# Mutations in a minibinder against D,D-heptose 1,7-bisphosphate phosphatase

The target is D,D-heptose 1,7-bisphosphate phosphatase from Actinomycetes.

Target sequence: MSEPVTIPPARPDALWDIVFLDRDGTLNERVVGGYVDDPERVVLLPGAAGAVARLNAAGLPVVVVTNQRGLATGRLSEEQYAAVTARIADLLAARGAWIDATFVCRHDHGQCDCRKPADGLFRQALAAAPWADPARCVMVGDMPGDVAPARGLGITAYQLGTDVPDLAATVERILR

Starting binder sequence: NLSDAEYAEVVEKAAIRYVEQGDYEAAVALYKEVKKDEAKFPELLDKMIDALDGYLGFEEIVLQ

This is the structural model for those sequences.
């Protein structure tokens, strides 16, 4: 049994209730056809740490929703996943930024309702944050499969490279 | 004549390049072609599935 995930509430005057982010291709460089499996090779995308810091300073909970199919197939170990996750947190912390919660799909295709573009990761996060209104939430991701499930729940969503150029530009828009 | 291993290497590189260029339709077409011989290329298909993560409609193709 995994421990319950908690999401701190947004500040009372915050513009949004939760900001959801994809991990690979949004915070850090993606490995196409493989996995980010080596903490020494983690690269944050330009402006990503600063963008997260601005969300933190605005009092907005920042919640990662990520597919990690390699955990199901054995091509990514739990130890590797944990080391990479810790490294991303360290790189963010070096710039005064943090992630408030992470929801992970550890499943292969056909085994769950959480693997994006299914909406189960968002529903898990919203169940952990009953104070949050999906209409006051935002999702940022780099693929159509990231944004489509959010939009289906009434969450405002931005696809990087299509709707906005990068995470920094997105944060600038949503904090106006 | 390419061996199965050489074929898999060439196709893997092509699929990754298509995804990096944003040509997801080309990468999906390669996936469908390899899937016709699914038993011969399980590792290649797995890498291609991971490369196409996030492309809408692809999960249904995988599950067929």
């Amino acid at each position: 049994m995994s421990e319950p995930v908690t999401i701190p509430p947004a500040r009372p005057d915050a513009l949004w209730d939760i900001v959801f982010l994809d991990r690979d291709g949004t915070l850090n460089e993606r490995v196409v056809g493989g996995y980010v499996d080596d903490p020494e090779r983690v690269v944050l995308l330009p402006g990503a740490a600063g963008a997260v810091a601005r969300l933190n300073a605005a009092g907005l909970p920042v919640v990662v929703v990520t597919n990690q199919r390699g955990l199901a197939t054995g091509r990514l170990s739990e130890e590797q996943y944990a080391a990479v996750t810790a490294r991303i947190a360290d790189l963010l912390a070096a710039r005064g930024a943090w992630i408030d919660a992470t929801f992970v799909c550890r499943h292969d295709h056909g085994q769950c309702d959480c693997r994006k573009p299914a909406d189960g990761l968002f529903r898990q996060a919203l169940a952990a944050a009953p104070w949050a209104d999906p209409a006051r939430c935002v999702m940022v991701g780099d693929m159509p499969g990231d944004v489509a499930p959010a939009r289906g729940l009434g969450i405002t969503a931005y696809q990087l490279g299509t709707d906005v150029p990068d995470l920094a530009a997105t944060v600038e828009r949503i904090l106006r | 004549n390419l061996s199965d291993a050489e074929y898999a290497e060439v196709v893997e590189k092509a699929a990754i390049r298509y995804v990096e260029q944003g040509d997801y339709e080309a990468a999906v077409a390669l996936y469908k072609e390899v899937k016709k011989d699914e038993a011969k290329f399980p590792e290649l298909l797995d890498k291609m599935i991971d490369a196409l993560d996030g492309y809408l409609g692809f999960e249904e193709i995988v599950l067929q």

All structures and binding effects described here are computed, and none has been measured.

1. The first variant is A51D+G54F. Binder Ala51, in helix 3, and Gly54, in the following loop, make backbone hydrogen bonds to target Arg30 and Gly145, respectively. Predicted affinity falls sharply from that of the starting design. No reliable binding pose emerges. Such close backbone approaches may leave little room for larger side chains, though neither mutation is tested alone.

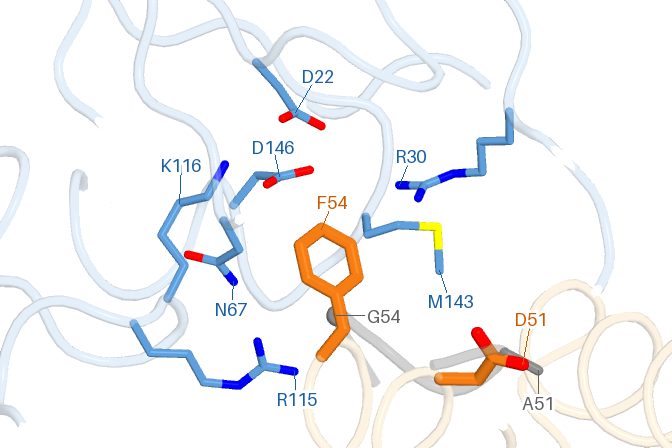
A51D+G54F near target Arg30, Met143 and Asp146, with old side chains gray, new ones orange and target residues blue. Each close-up shows one of several predicted models, with close polar atoms joined by dashes; the discussion ignores those that don't recur across predictions.

2. D50N alters a helix 3 aspartate that forms a salt bridge with target Arg69, hydrogen-bonds to Tyr35, lies against Gly33 and makes a backbone bond to Arg30. Predicted affinity increases, and this becomes the running best. The asparagine keeps these partners, now meeting Arg69 through a hydrogen bond. A neutral amide may preserve the polar network while easing repulsion from binder Asp46, which gains a bond to target Tyr35.

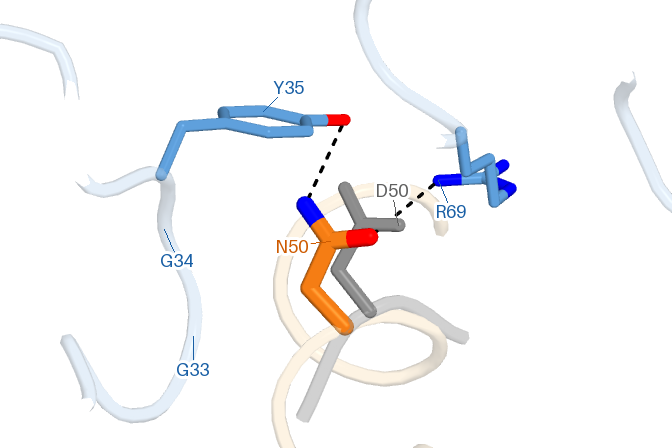
D50N beside target Gly33, Tyr35 and Arg69.

3. In D46H+L63I, the binder gives up an aspartate paired with target Arg69 and Arg75 and a helix 4 leucine resting on target His109. The variant ranks far lower. The histidine retains a hydrogen bond to target Tyr35 but forms neither salt bridge, and the isoleucine only grazes His109. Lost charge pairing is a likely cause, although the two effects cannot be separated.

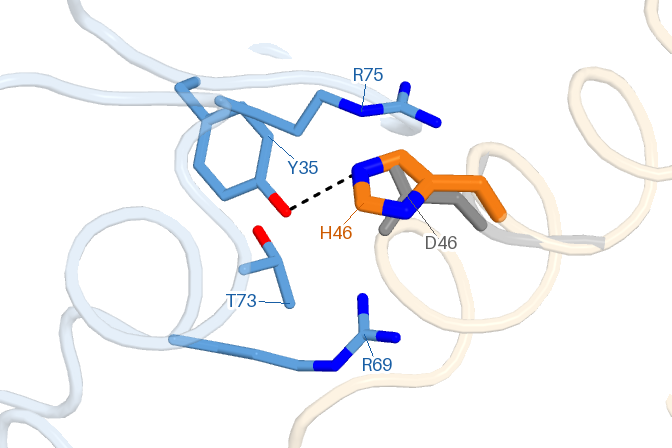
D46H among target Tyr35, Arg69, Thr73 and Arg75.

4. L56P+E59R changes helix 4, where binder Leu56 contacts target Pro117, Pro144 and Gly145, and binder Glu59 engages target His109, Arg115 and Pro117. The pair is predicted to be strongly deleterious. The proline keeps only Pro144, and the salt bridge to Arg115 disappears. Proline probably covers this surface poorly, while the new arginine may be repelled by Arg115.

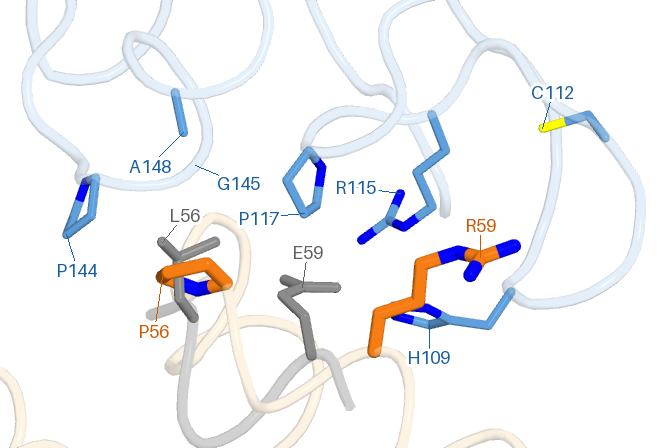
L56P+E59R with target His109, Arg115, Pro117 and Pro144.

5. L56R replaces only the leucine that lies against target Pro117, Pro144 and Gly145. Predicted affinity decreases. Of those three, the arginine contacts just Pro144, suggesting that the nonpolar proline rings are better matched by a compact hydrocarbon than by a long, charged side chain.

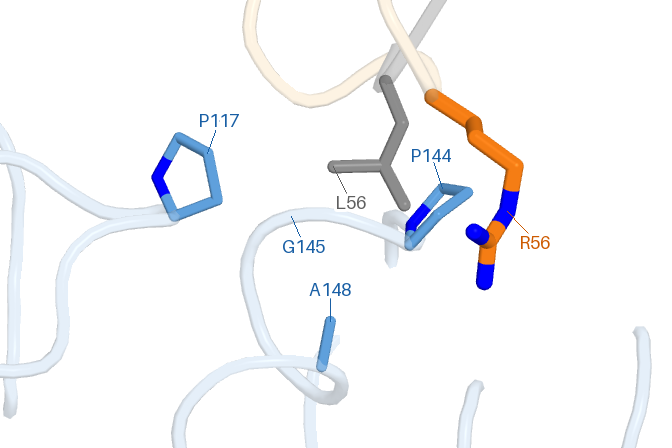
L56R near target Pro117, Pro144 and Gly145.

6. D46E adds a methylene to the binder aspartate that bonds with target Tyr35, Arg69 and Arg75. The mutation is predicted to diminish binding. The glutamate keeps all three partners, so the local contacts do not explain the result. Farther away, binder Glu59 loses its salt bridge to target Arg115, perhaps because the longer side chain shifts how the binder sits.

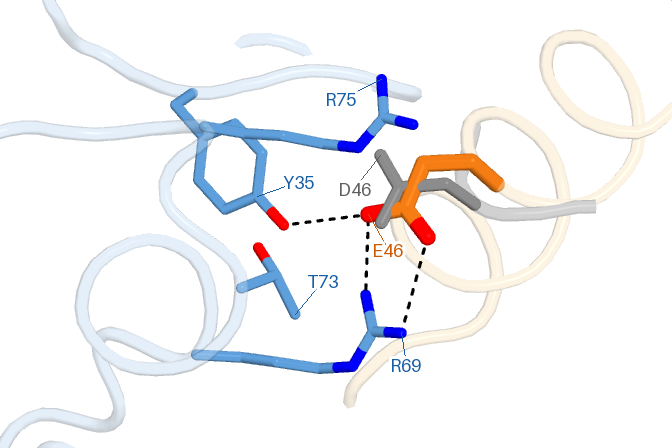
D46E beside target Tyr35, Arg69 and Arg75.

7. I16M+N50D changes a helix 1 isoleucine touching target Val32 and the asparagine bonded to target Tyr35 and Arg69. This variant ranks lower than the running best. The methionine adds contact with target Gly33, and the aspartate pairs with target Arg69 and Arg75, but binder Asp46 loses its bond to Tyr35. Given variant 2, the restored charge probably contributes to the decline despite the added salt bridges.

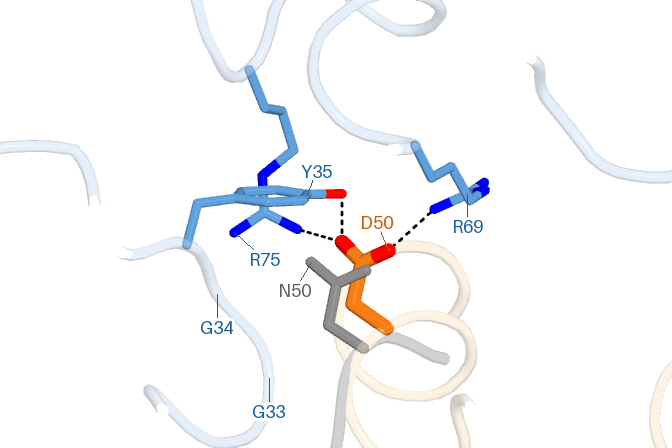
N50D with target Tyr35, Arg69 and Arg75.

8. E43D+D53E shortens one binder acid, paired with target Arg75, and lengthens another, paired with target Arg115. Predicted affinity rises, and both mutations are carried forward. Binder Asp43 keeps its salt bridge, while binder Glu53 hydrogen-bonds to target Asn67 and rests against Arg115 without the former salt bridge. Longer reach from the loop may help, but either mutation could be responsible.

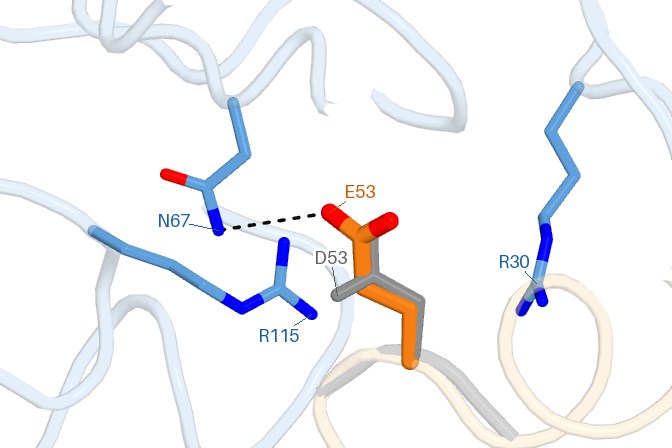
D53E near target Arg30, Asn67 and Arg115.

9. N50A+L52F removes the binder amide bonded to target Tyr35 and Arg69 and enlarges a leucine that scarcely reaches target Arg30. Predicted affinity falls. The alanine keeps the backbone bond to Arg30 but loses both side-chain hydrogen bonds, and the phenylalanine remains peripheral. The missing amide is the likelier explanation, though it is not isolated here.

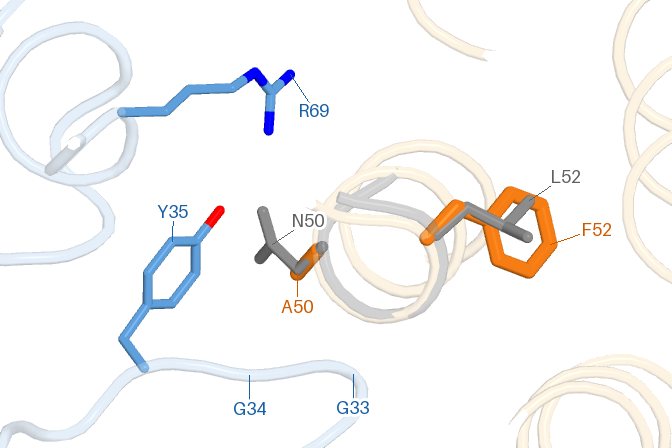
N50A+L52F with target Gly33, Gly34, Tyr35 and Arg69.

10. V62Y+L63N replaces two aliphatic residues of helix 4, both in contact with target His109. The combination is predicted to boost binding and joins the running best. The tyrosine hydrogen-bonds to target Arg69, Asp108 and His109 and lies against His109 and Arg115, whereas the asparagine makes only glancing contact. A ring bearing a hydroxyl plausibly suits this polar patch, although the gain belongs to the pair.

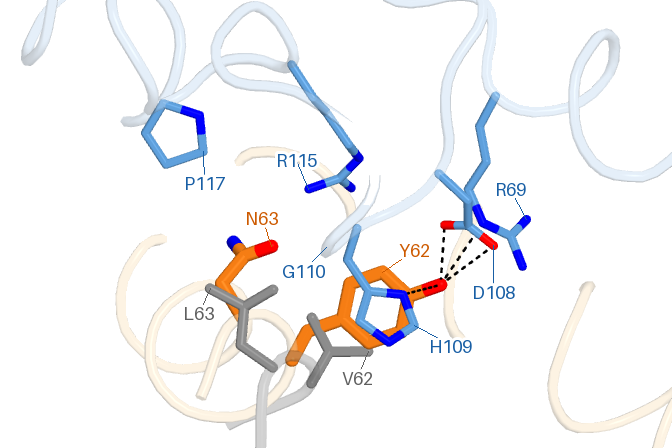
V62Y+L63N among target Arg69, Asp108, His109 and Arg115.

11. P42E+E59M involves a binder proline at the fringe of target Arg75 and the glutamate that pairs with target Arg115 and touches Pro117. Predicted affinity decreases steeply. The complex cannot be modelled with confidence, so new contacts are unknown. Methionine cannot supply the salt bridge, and replacing the proline might also alter helix 3.

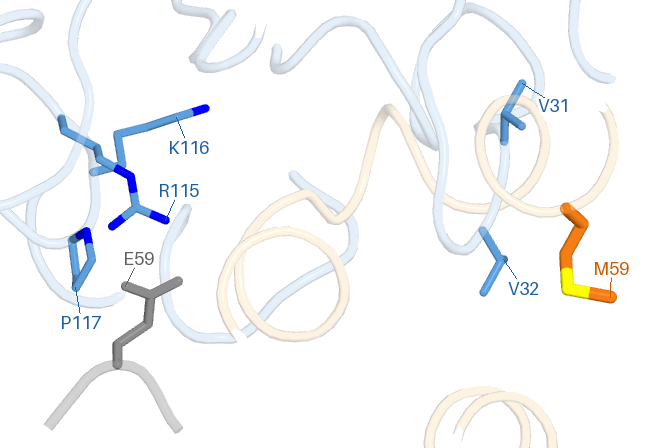
E59M laid onto the earlier design's pose, near target Arg115, Lys116 and Pro117.

12. E20F+K47L substitutes nonpolar residues for a binder glutamate that brushes target Val32 and a lysine lying against target Gly33. The result ranks far lower. Contacts are essentially unchanged and offer no explanation. The two charges may matter to the binder's own helices or to its solvent-facing surface.

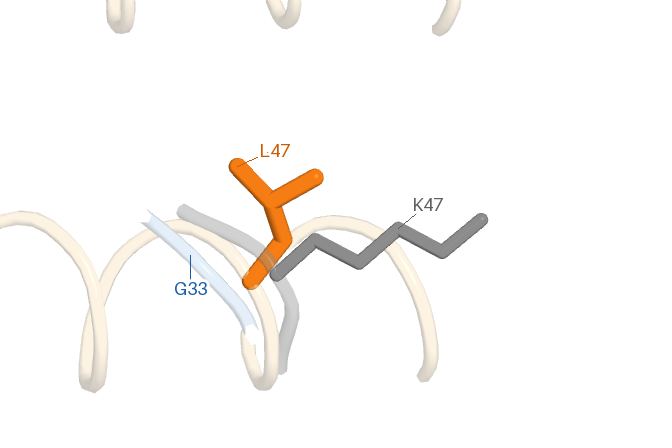
K47L beside target Gly33.

13. N50S+A51H changes two binder neighbors that make backbone bonds to target Arg30, the asparagine also bonding to target Tyr35 and Arg69. Together they are predicted to diminish binding greatly. No trustworthy pose is found. Serine may be too short to replace the amide, and, as in variant 1, a larger residue at position 51 may obstruct the approach to Arg30.

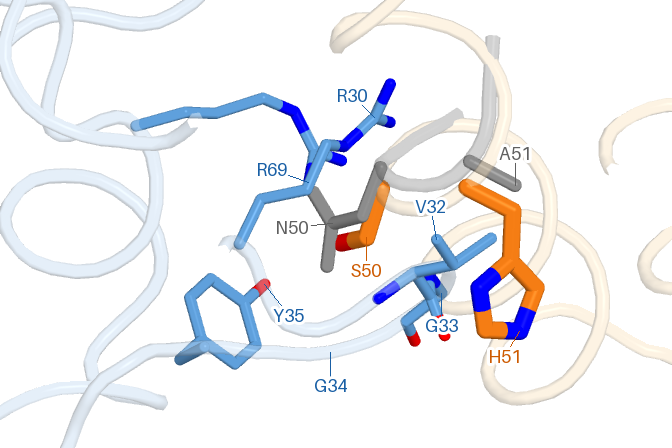
N50S+A51H laid onto the earlier design's pose, near target Arg30, Tyr35 and Arg69.

14. D46E is now made in the updated running best, where binder Asp46 still bonds with target Tyr35, Arg69 and Arg75. It is predicted to be deleterious. The glutamate holds Tyr35 and Arg69 but loses the salt bridge to Arg75. With variant 6, this suggests that the site is sensitive to side-chain length even when charge is conserved.

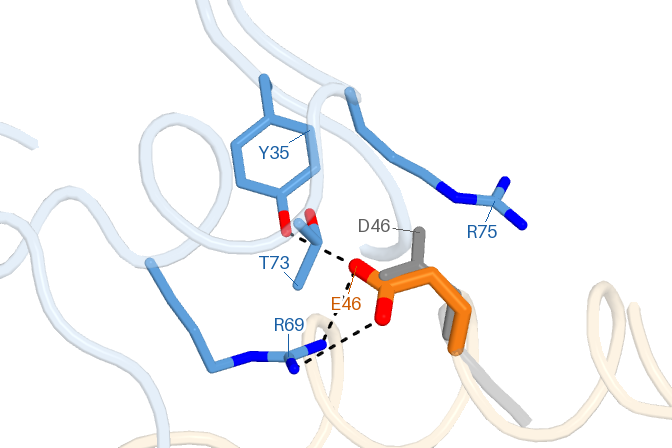
D46E among target Tyr35, Arg69, Thr73 and Arg75.

15. I16W puts an indole in place of the binder isoleucine resting on target Val32. Predicted affinity decreases. The tryptophan contacts target Gly33 instead, binder Val19 also leaves Val32, and binder Ala51 loses its backbone bond to target Arg30. The bulky ring appears to disturb the fit along this target loop.

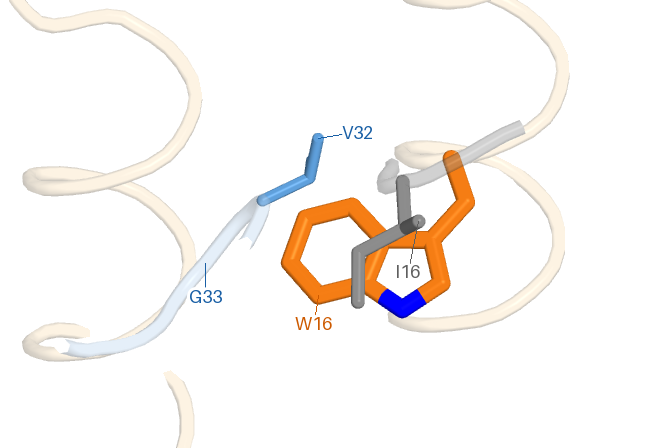
I16W near target Val32 and Gly33.

16. Y24F+L56F modifies a helix 2 tyrosine lying on target Met143 and the leucine against target Pro117 and Pro144. The variant ranks lower. Binder Phe24 stays on Met143, but binder Phe56 trades both prolines for target Ala148, and binder Glu53 loses a salt bridge it had regained with target Arg115. Poorer fit at position 56 seems likely, though the missing hydroxyl at 24 could contribute.

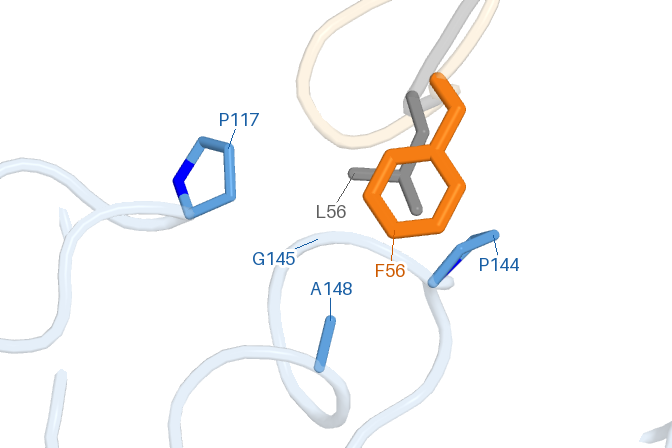
L56F with target Pro117, Pro144 and Ala148.

The best design overall is variant 10, which carries E43D+D50N+D53E+V62Y+L63N. It ranks far higher than the starting design, and its interface is predicted with confidence.

Final binder sequence: NLSDAEYAEVVEKAAIRYVEQGDYEAAVALYKEVKKDEAKFPDLLDKMINALEGYLGFEEIYNQ

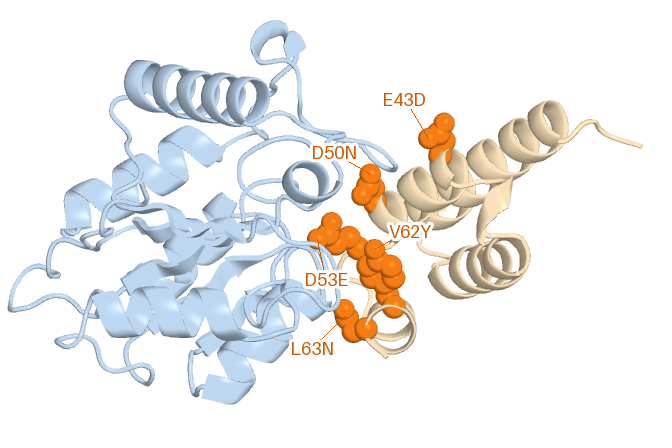
The final complex, with the target pale blue, the binder pale orange and side chains that differ from the start as orange spheres.

Against this target, the predictions favor a binder that meets an arginine-rich surface with precisely placed polar groups. On helix 3, they prefer a short acid at position 46, facing target Arg69 and Arg75, and a neutral amide at 50, bonding to target Tyr35 and Arg69. In the best design, further acids pair with target Arg75 from position 43 and with target Arg115 from 53 and 59, while a tyrosine at 62 links target Arg69, Asp108 and His109.

Around this polar center, they favor medium-sized aliphatic residues, with isoleucine at 16 against target Val32 and leucine at 56 against target Pro117 and Pro144. Small residues at 51 and 54 appear to permit the backbone bonds to target Arg30 and Gly145. The single mutations argue against a longer acid at 46, a negative charge at 50, a bulky ring at 16 and arginine at 56. The paired mutations caution, less specifically, against enlarging 51 or 54, removing the acid at 46 or 59, and making both 20 and 47 nonpolar.